The binder covers a largely helical surface of an ArsR DNA-binding transcription regulator from Corynebacterium, where leucine, phenylalanine and alanine side chains lie alongside a few polar and charged groups. The binder itself is a 78-residue miniprotein.

Target sequence: MIESAAKHDCCSLGPGLLSPQSAQRYAQLFKVLADPIRLQLLSHIADTGCDPLTVNELTERTGLSQSTVSHHLGKLTEAGLLEKKRQGRFVTHTVVAPTFRDLCSVLSLG

Starting binder sequence: SERERANREMERAFRDLAQATREARRQGKLSPGDKWPIDLGTAAGNFVLARPNEVPLDFIRAATDFLNELRDYIRSKL

Backbone model:
């Protein structure tokens, strides 16, 4: 069976070509994701599919303090992994799916 | 060398993640929200291990830390 990562469907990225700037950006995303609290929060947010969660809902689901949840959501938002939205007086966070899709796509192109 | 050690640590992290994921899936402990980090970790491991001399060291180390933390997160569900 041929296992080939060398599909050239995208004109700018060949197999094994990862610019130093892109590699640094992805390394930063991995550093943000390498945290048990942030993984827990992202899993809960993704569980709801398209339904955003408030900080209060996340504290209830995780048992973490509001300050801890808010701190980690801020780190995820700063990294571009979450988008903060206002819904009335409440703030919700949704996963920025294109960021994750782009990273998986680059890694799969090989 | 640092690169050889980094690649061995990734290989171990990749194997450990795969094992933890199989166990958690077998026990029905994974939620739908767990799918994307597992997919991302799997893609990162495959990418690095297929390219032992081409991936920048900072990328390998950051991805390895992510796989290890993801492994521990999954194990905490068991």

Every structure and binding outcome described here comes from computation, not from experiment.

In the starting model, binder helices 2 and 3 lay W36, L40, F47, F59 and F66 against nonpolar target residues that include L18, F30, L33, F100 and L107. Binder S31, G33 and D34, around the beginning of helix 2, form hydrogen bonds with target S43 and D47. Each step below makes one change to the working design, meaning the best binder up to that point.

Step 1. What happens when L70F puts an aromatic ring in place of a leucine in binder helix 3?

Prediction: L70F scores about level with the starting design. Leucine and phenylalanine both rest against target L39. Elsewhere, binder F66 picks up a contact with that residue as binder Y73 loses one, and binder D58 forms a salt bridge with target K31. The ring finds no new partner and the rearrangement brings no net benefit, so L70 stays.

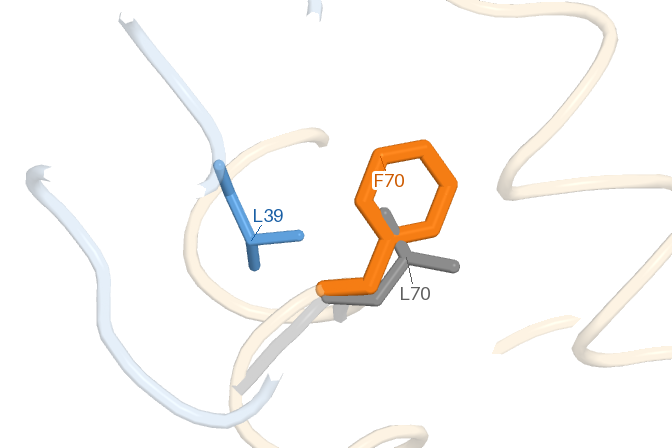
L70F is shown beside target L39, with the old side chain in gray, the new one in orange and the target in blue. The close-ups each come from a single predicted structure, whose polar contacts are dashed; a bond that most other predictions lack is treated as absent in the text.

Step 2. How does the binder fare with P37L, which exchanges a proline in helix 2 for leucine?

Prediction: P37L brings a predicted gain. The proline only grazes target L39, whereas the leucine settles against target L39 and S43. The backbone of binder D34 gains a hydrogen bond to target S43, binder W36 trades target L33 for A46 and V95, and binder L40 loses touch with target F30 and C104.

Leucine offers a longer nonpolar side chain and, unlike proline, a backbone NH. Better coverage of the target and a less constrained helix may both contribute. L37 enters the working design.

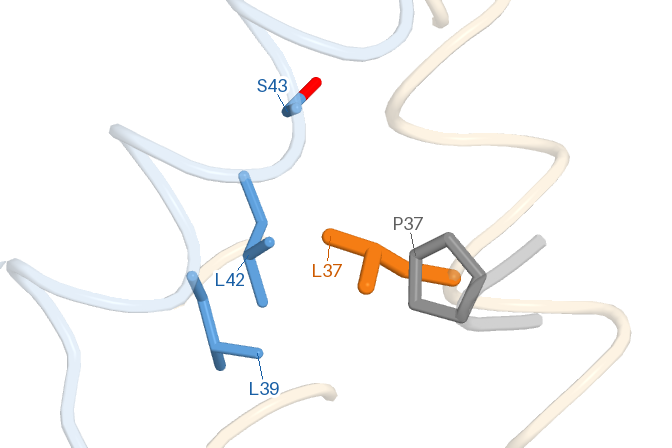
P37L is shown with target L39, L42 and S43.

Step 3. A62E places an acidic side chain on binder helix 3, near target K31. What follows?

Prediction: A62E leaves predicted binding essentially unchanged. Glutamate touches target A27 and K31 just as alanine does, and binder W36 slips away from target V95. Opposite charges might be expected to pair, but no salt bridge appears in the model. The working design keeps A62.

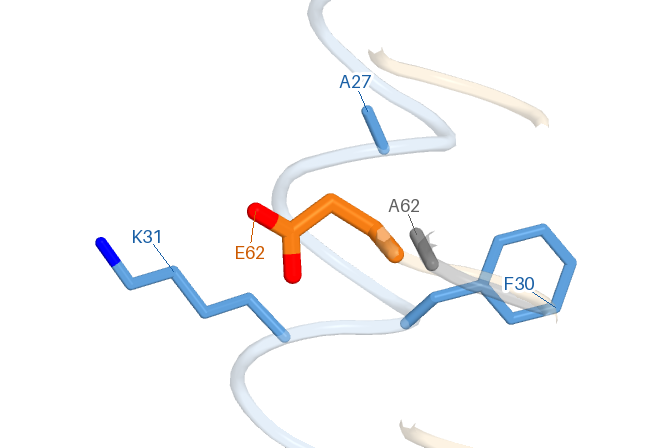
A62E is shown with target A27, F30 and K31.

Step 4. What is the effect of E69A, which trims a glutamate in binder helix 3 to alanine?

Prediction: With E69A, the modelled interaction gets stronger. The glutamate lies against target A34, D35, P36 and L39. Alanine keeps all of these but L39, and binder Y73, a turn further along the helix, gains contacts with target P36 and S43.

Removing a negative charge beside target D35 plausibly relieves repulsion, and the shorter side chain may let the helix sit more snugly. A69 is carried forward along with L37.

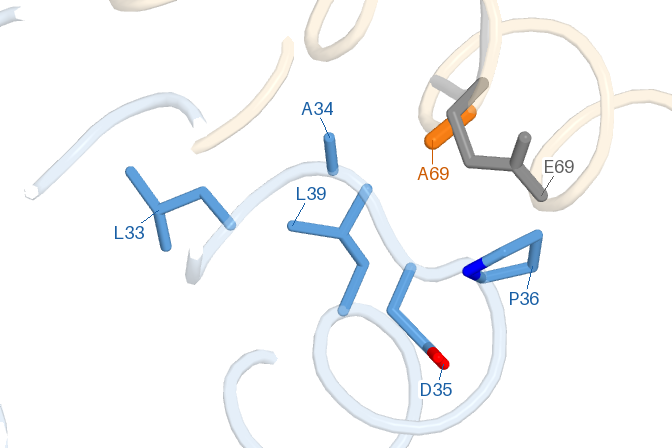
E69A is shown with target L33, A34, D35, P36 and L39.

Step 5. Suppose the same binder position takes a tryptophan, A69W. How does that compare?

Prediction: A69W scores far below the working design. Tryptophan still meets target A34 and P36 but gives up D35, and binder Y73 loses its recently acquired contacts with target P36 and S43. Since tryptophan is uncharged too, removing the acid is evidently not sufficient. Its bulky ring probably holds this part of the helix away from the target. A69 remains.

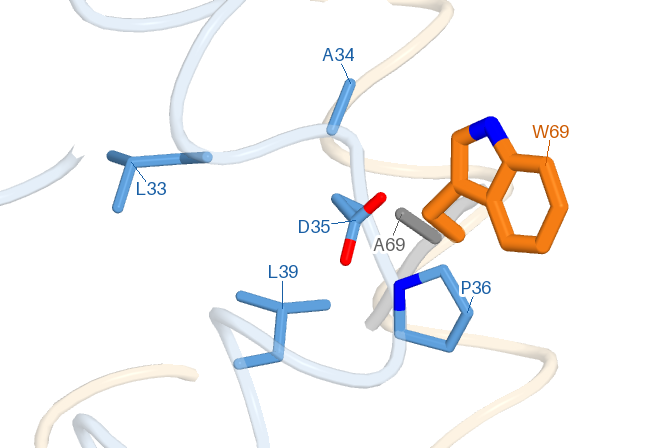
A69W is shown among target L33, A34, D35, P36 and L39.

Step 6. What does G33I do, adding a branched side chain at the beginning of binder helix 2?

Prediction: G33I is predicted to diminish binding sharply. The glycine backbone forms a hydrogen bond with target D47, which isoleucine exchanges for contact with target S43 and A46. Binder S31 also loses its hydrogen bonds to target S43 and D47, and binder D34 loses its backbone bond to target S43.

A hydrogen bond gained between binder Y73 and target S43 does not compensate. Glycine, with no side chain, seems to allow the close approach that this polar network needs, and it is retained.

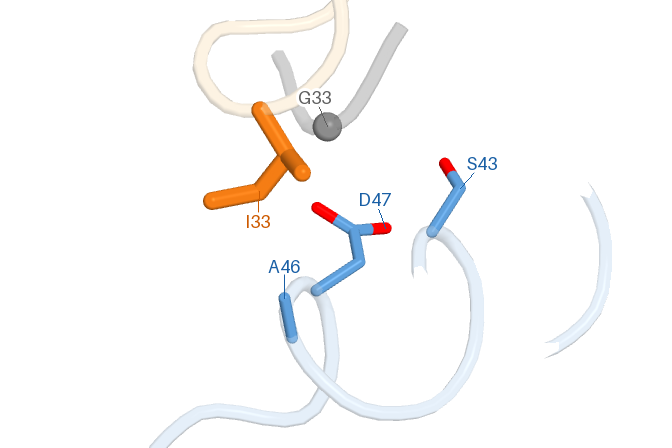
G33I is shown with target S43, A46 and D47.

Step 7. D58M replaces an aspartate in binder helix 3 with a long, flexible methionine. Where does it rank?

Prediction: D58M gives neither a predicted gain nor a loss. Aspartate hardly reaches target A27, while methionine lies against both Q24 and A27 of the target. These contacts may be too peripheral to matter, a reminder that touching more of the target need not improve a design. D58 stays.

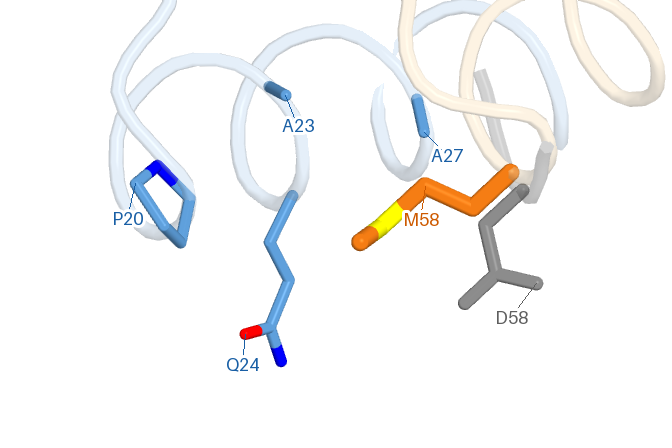
D58M is shown with target P20, A23, Q24 and A27.

Step 8. How does the model respond to D39E, which lengthens an acidic side chain in binder helix 2?

Prediction: D39E performs much like the working design in silico. Neither the aspartate nor the glutamate makes lasting contact with the target, and the charge is the same, so the interface has little reason to respond. The change is not kept.

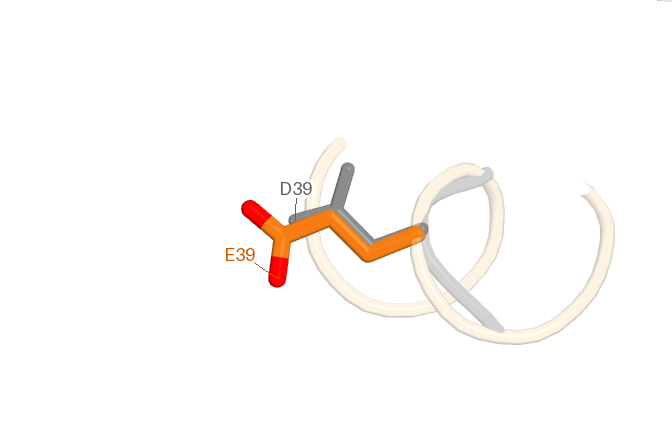
D39E is shown on the binder, with no target residue near enough to be drawn.

Step 9. What comes of A44F, which points a phenylalanine from binder helix 2 toward nonpolar target residues?

Prediction: A44F produces a large predicted loss. Alanine sits against target F30 and L107, and phenylalanine keeps both while also reaching target L103. The contacts alone do not explain the result. One possibility is that the ring is too large for the space between the two proteins, so that fitting it in causes strain despite the matching chemistry. A44 is kept.

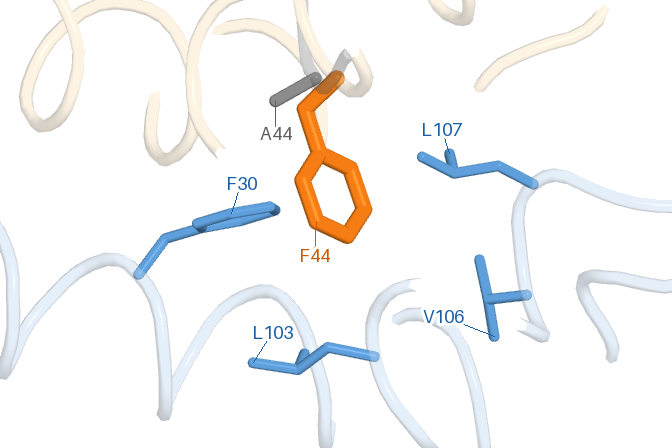
A44F is shown with target F30, L103, V106 and L107.

Step 10. W36F puts a smaller aromatic side chain on binder helix 2. What is the result?

Prediction: The modelled interaction holds about steady with W36F. Tryptophan spans target L42, A46 and F100, whereas phenylalanine retains only F100. This suggests that the shared aromatic contact may matter more than the extra reach of tryptophan. With no advantage to the swap, the working design keeps W36.

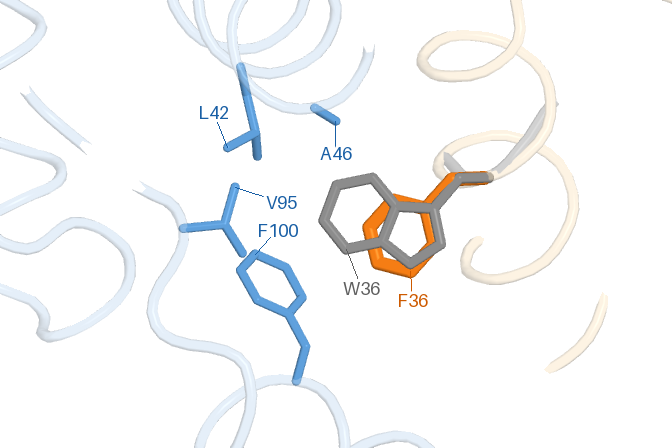
W36F is shown with target L42, A46, V95 and F100.

Step 11. How does tyrosine compare with leucine in binder helix 3, through L70Y?

Prediction: L70Y underperforms the working design in silico. Tyrosine maintains the contact with target L39, but binder W36 loses its contact with target L42. Phenylalanine is neutral here in step 1, so the added hydroxyl is a reasonable suspect, being costly to bury without a partner. That comparison is imperfect because the working design has since changed. L70 is retained.

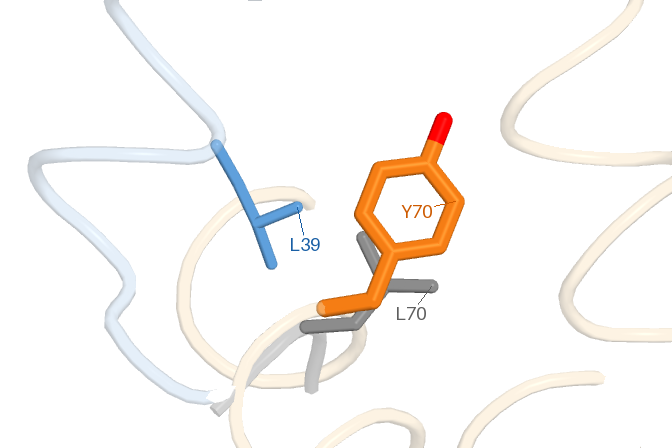
L70Y is shown next to target L39.

Step 12. What does A62E do now that the binder carries A69?

Prediction: Once again, A62E makes no appreciable difference to predicted binding. Both side chains lie against target A27 and K31, and no other contacts shift. The agreement between two backgrounds supports the view that this position accepts a negative charge without profiting from it. Alanine stays.

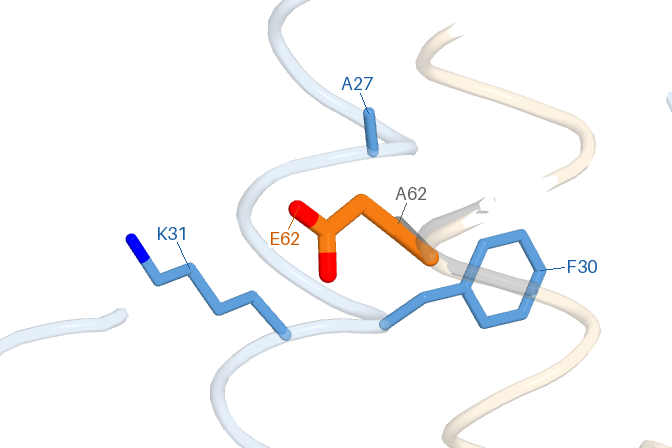
A62E is shown beside target A27, F30 and K31.

Step 13. Leucine branches further from the backbone than isoleucine and generally suits helices better. How does G33L fare in the binder?

Prediction: The modelled interaction gets much weaker with G33L. Leucine contacts target L42, S43 and A46, but the backbone hydrogen bond to target D47 disappears. As with isoleucine, binder S31 loses its bonds to target S43 and D47, and the backbone of binder D34 lets go of target S43.

Binder L40 now reaches target F30, binder F47 reaches target L17, and binder Y73 forms a hydrogen bond with target S43, yet these do not make up the difference. Both substitutions break the same network, which points to bulk, more than branching, as the likely cause. G33 remains.

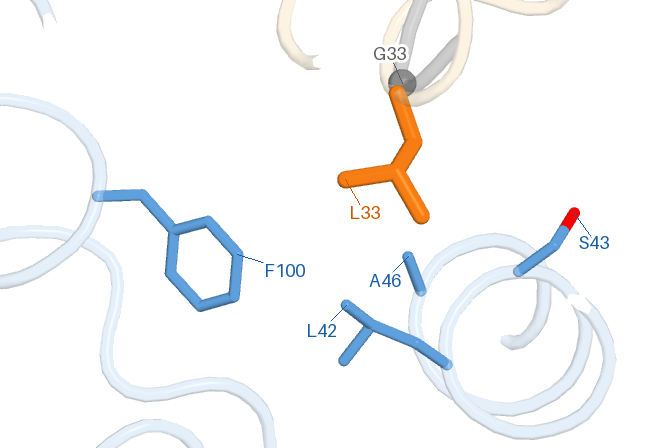
G33L is shown with target L42, S43, A46 and F100, with the old binder laid onto the new pose.

Step 14. What happens when L37I swaps leucine for its isomer in binder helix 2?

Prediction: L37I scores on a par with the working design. In this background, either side chain touches target L39, L42 and S43, although with isoleucine binder Y73 loses contact with target S43. The site appears to care more about nonpolar character and size than about exact shape. L37 stays in place.

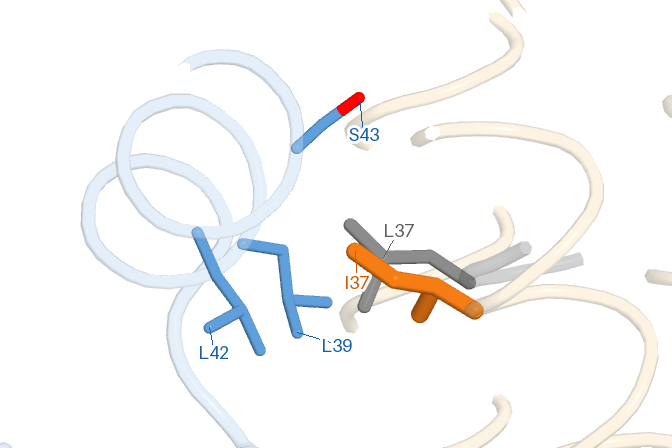
L37I is shown with target L39, L42 and S43.

Step 15. A62S adds a hydroxyl to a small side chain in binder helix 3. What is the outcome?

Prediction: A62S is neutral in silico. Serine preserves the contacts with target A27 and K31, and binder D58 forms a salt bridge with target K31. The same bridge appears without net benefit in step 1, perhaps because water competes well for charged groups at a protein surface. The change is set aside.

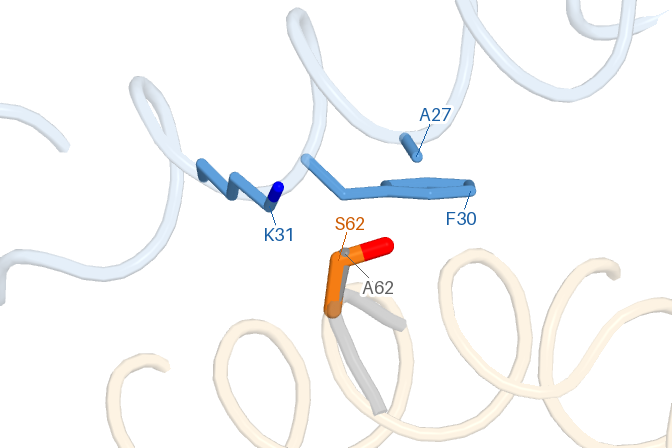
A62S is shown with target A27, F30 and K31.

Step 16. Where does A44V rank, with a valine on binder helix 2 facing the target?

Prediction: A44V roughly ties with the working design. Valine meets target F30 and L107, as alanine does. Binder F47 and R51 gain contact with target G110, with R51 forming a hydrogen bond to its backbone, while binder A63 parts from target F30. Taken with step 9, this suggests room for a modest increase in size but not for a phenyl ring. A44 is retained.

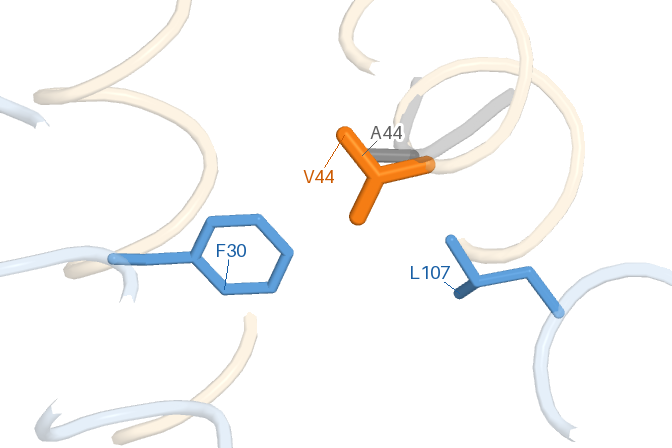
A44V is shown with target F30 and L107.

Step 17. What follows from A63Y, which sets a tyrosine on binder helix 3 next to target F30?

Prediction: A63Y is predicted to diminish binding. Tyrosine touches target F30, as alanine does, and finds no further partner. Meanwhile binder A44 loses target F30, and binder W36 and L37 both lose target L42. All of these losses fall on helix 2, so the large ring may be nudging the neighboring helix out of position. A63 stays.

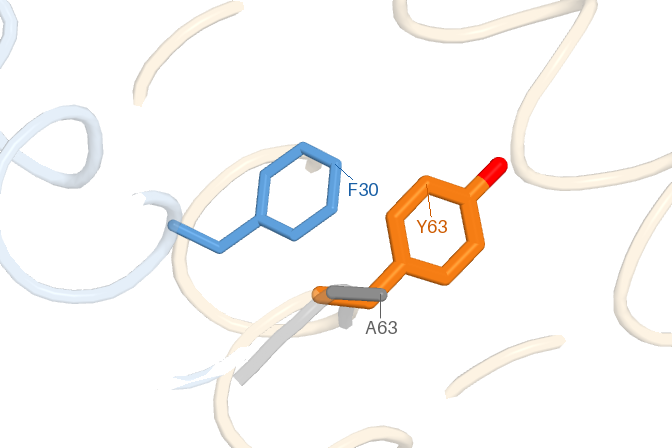
A63Y is shown beside target F30.

The best design of the series carries P37L and E69A. It scores far above the starting design, and its interface is predicted with confidence.

Final binder sequence: SERERANREMERAFRDLAQATREARRQGKLSPGDKWLIDLGTAAGNFVLARPNEVPLDFIRAATDFLNALRDYIRSKL

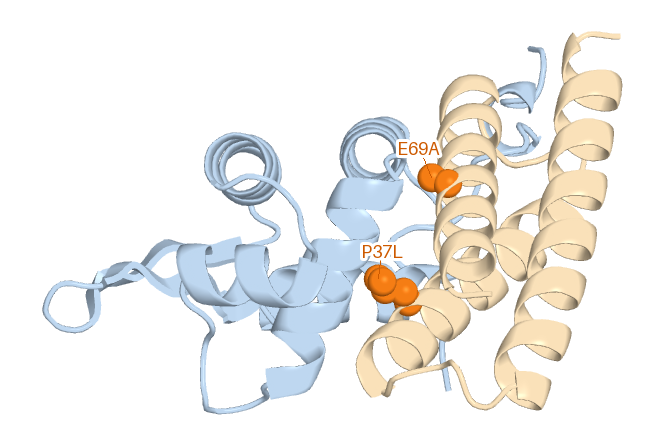
The whole final complex is shown with the target in pale blue, the binder in pale orange and the side chains changed by P37L and E69A as orange spheres.

Against this target, the predictions favor a broad nonpolar face built from two helices. On binder helix 2, W36 and L40 cover the target region around L42, F100 and L103, and F47 meets target L18 and L107. On helix 3, F59 and F66 flank target F30, while Y73 lies along the target from P36 to S43. Of these binder positions only 36 is varied, and phenylalanine does about as well there, so the importance of the others is inferred from their contacts. Facing target L39, the models prefer leucine or isoleucine to proline at binder position 37, and accept leucine or phenylalanine at 70, where tyrosine does worse.

The predictions also favor small side chains where the proteins seem to come closest. These are glycine at binder position 33, preserving the hydrogen bonds from binder S31, G33 and D34 to target S43 and D47, alanine or valine at 44, and alanine at 63 and 69. The bulky residues tried at these four positions are best avoided, as is glutamate at 69 beside target D35. The changes tried at binder positions 39, 58 and 62 make little difference to predicted binding.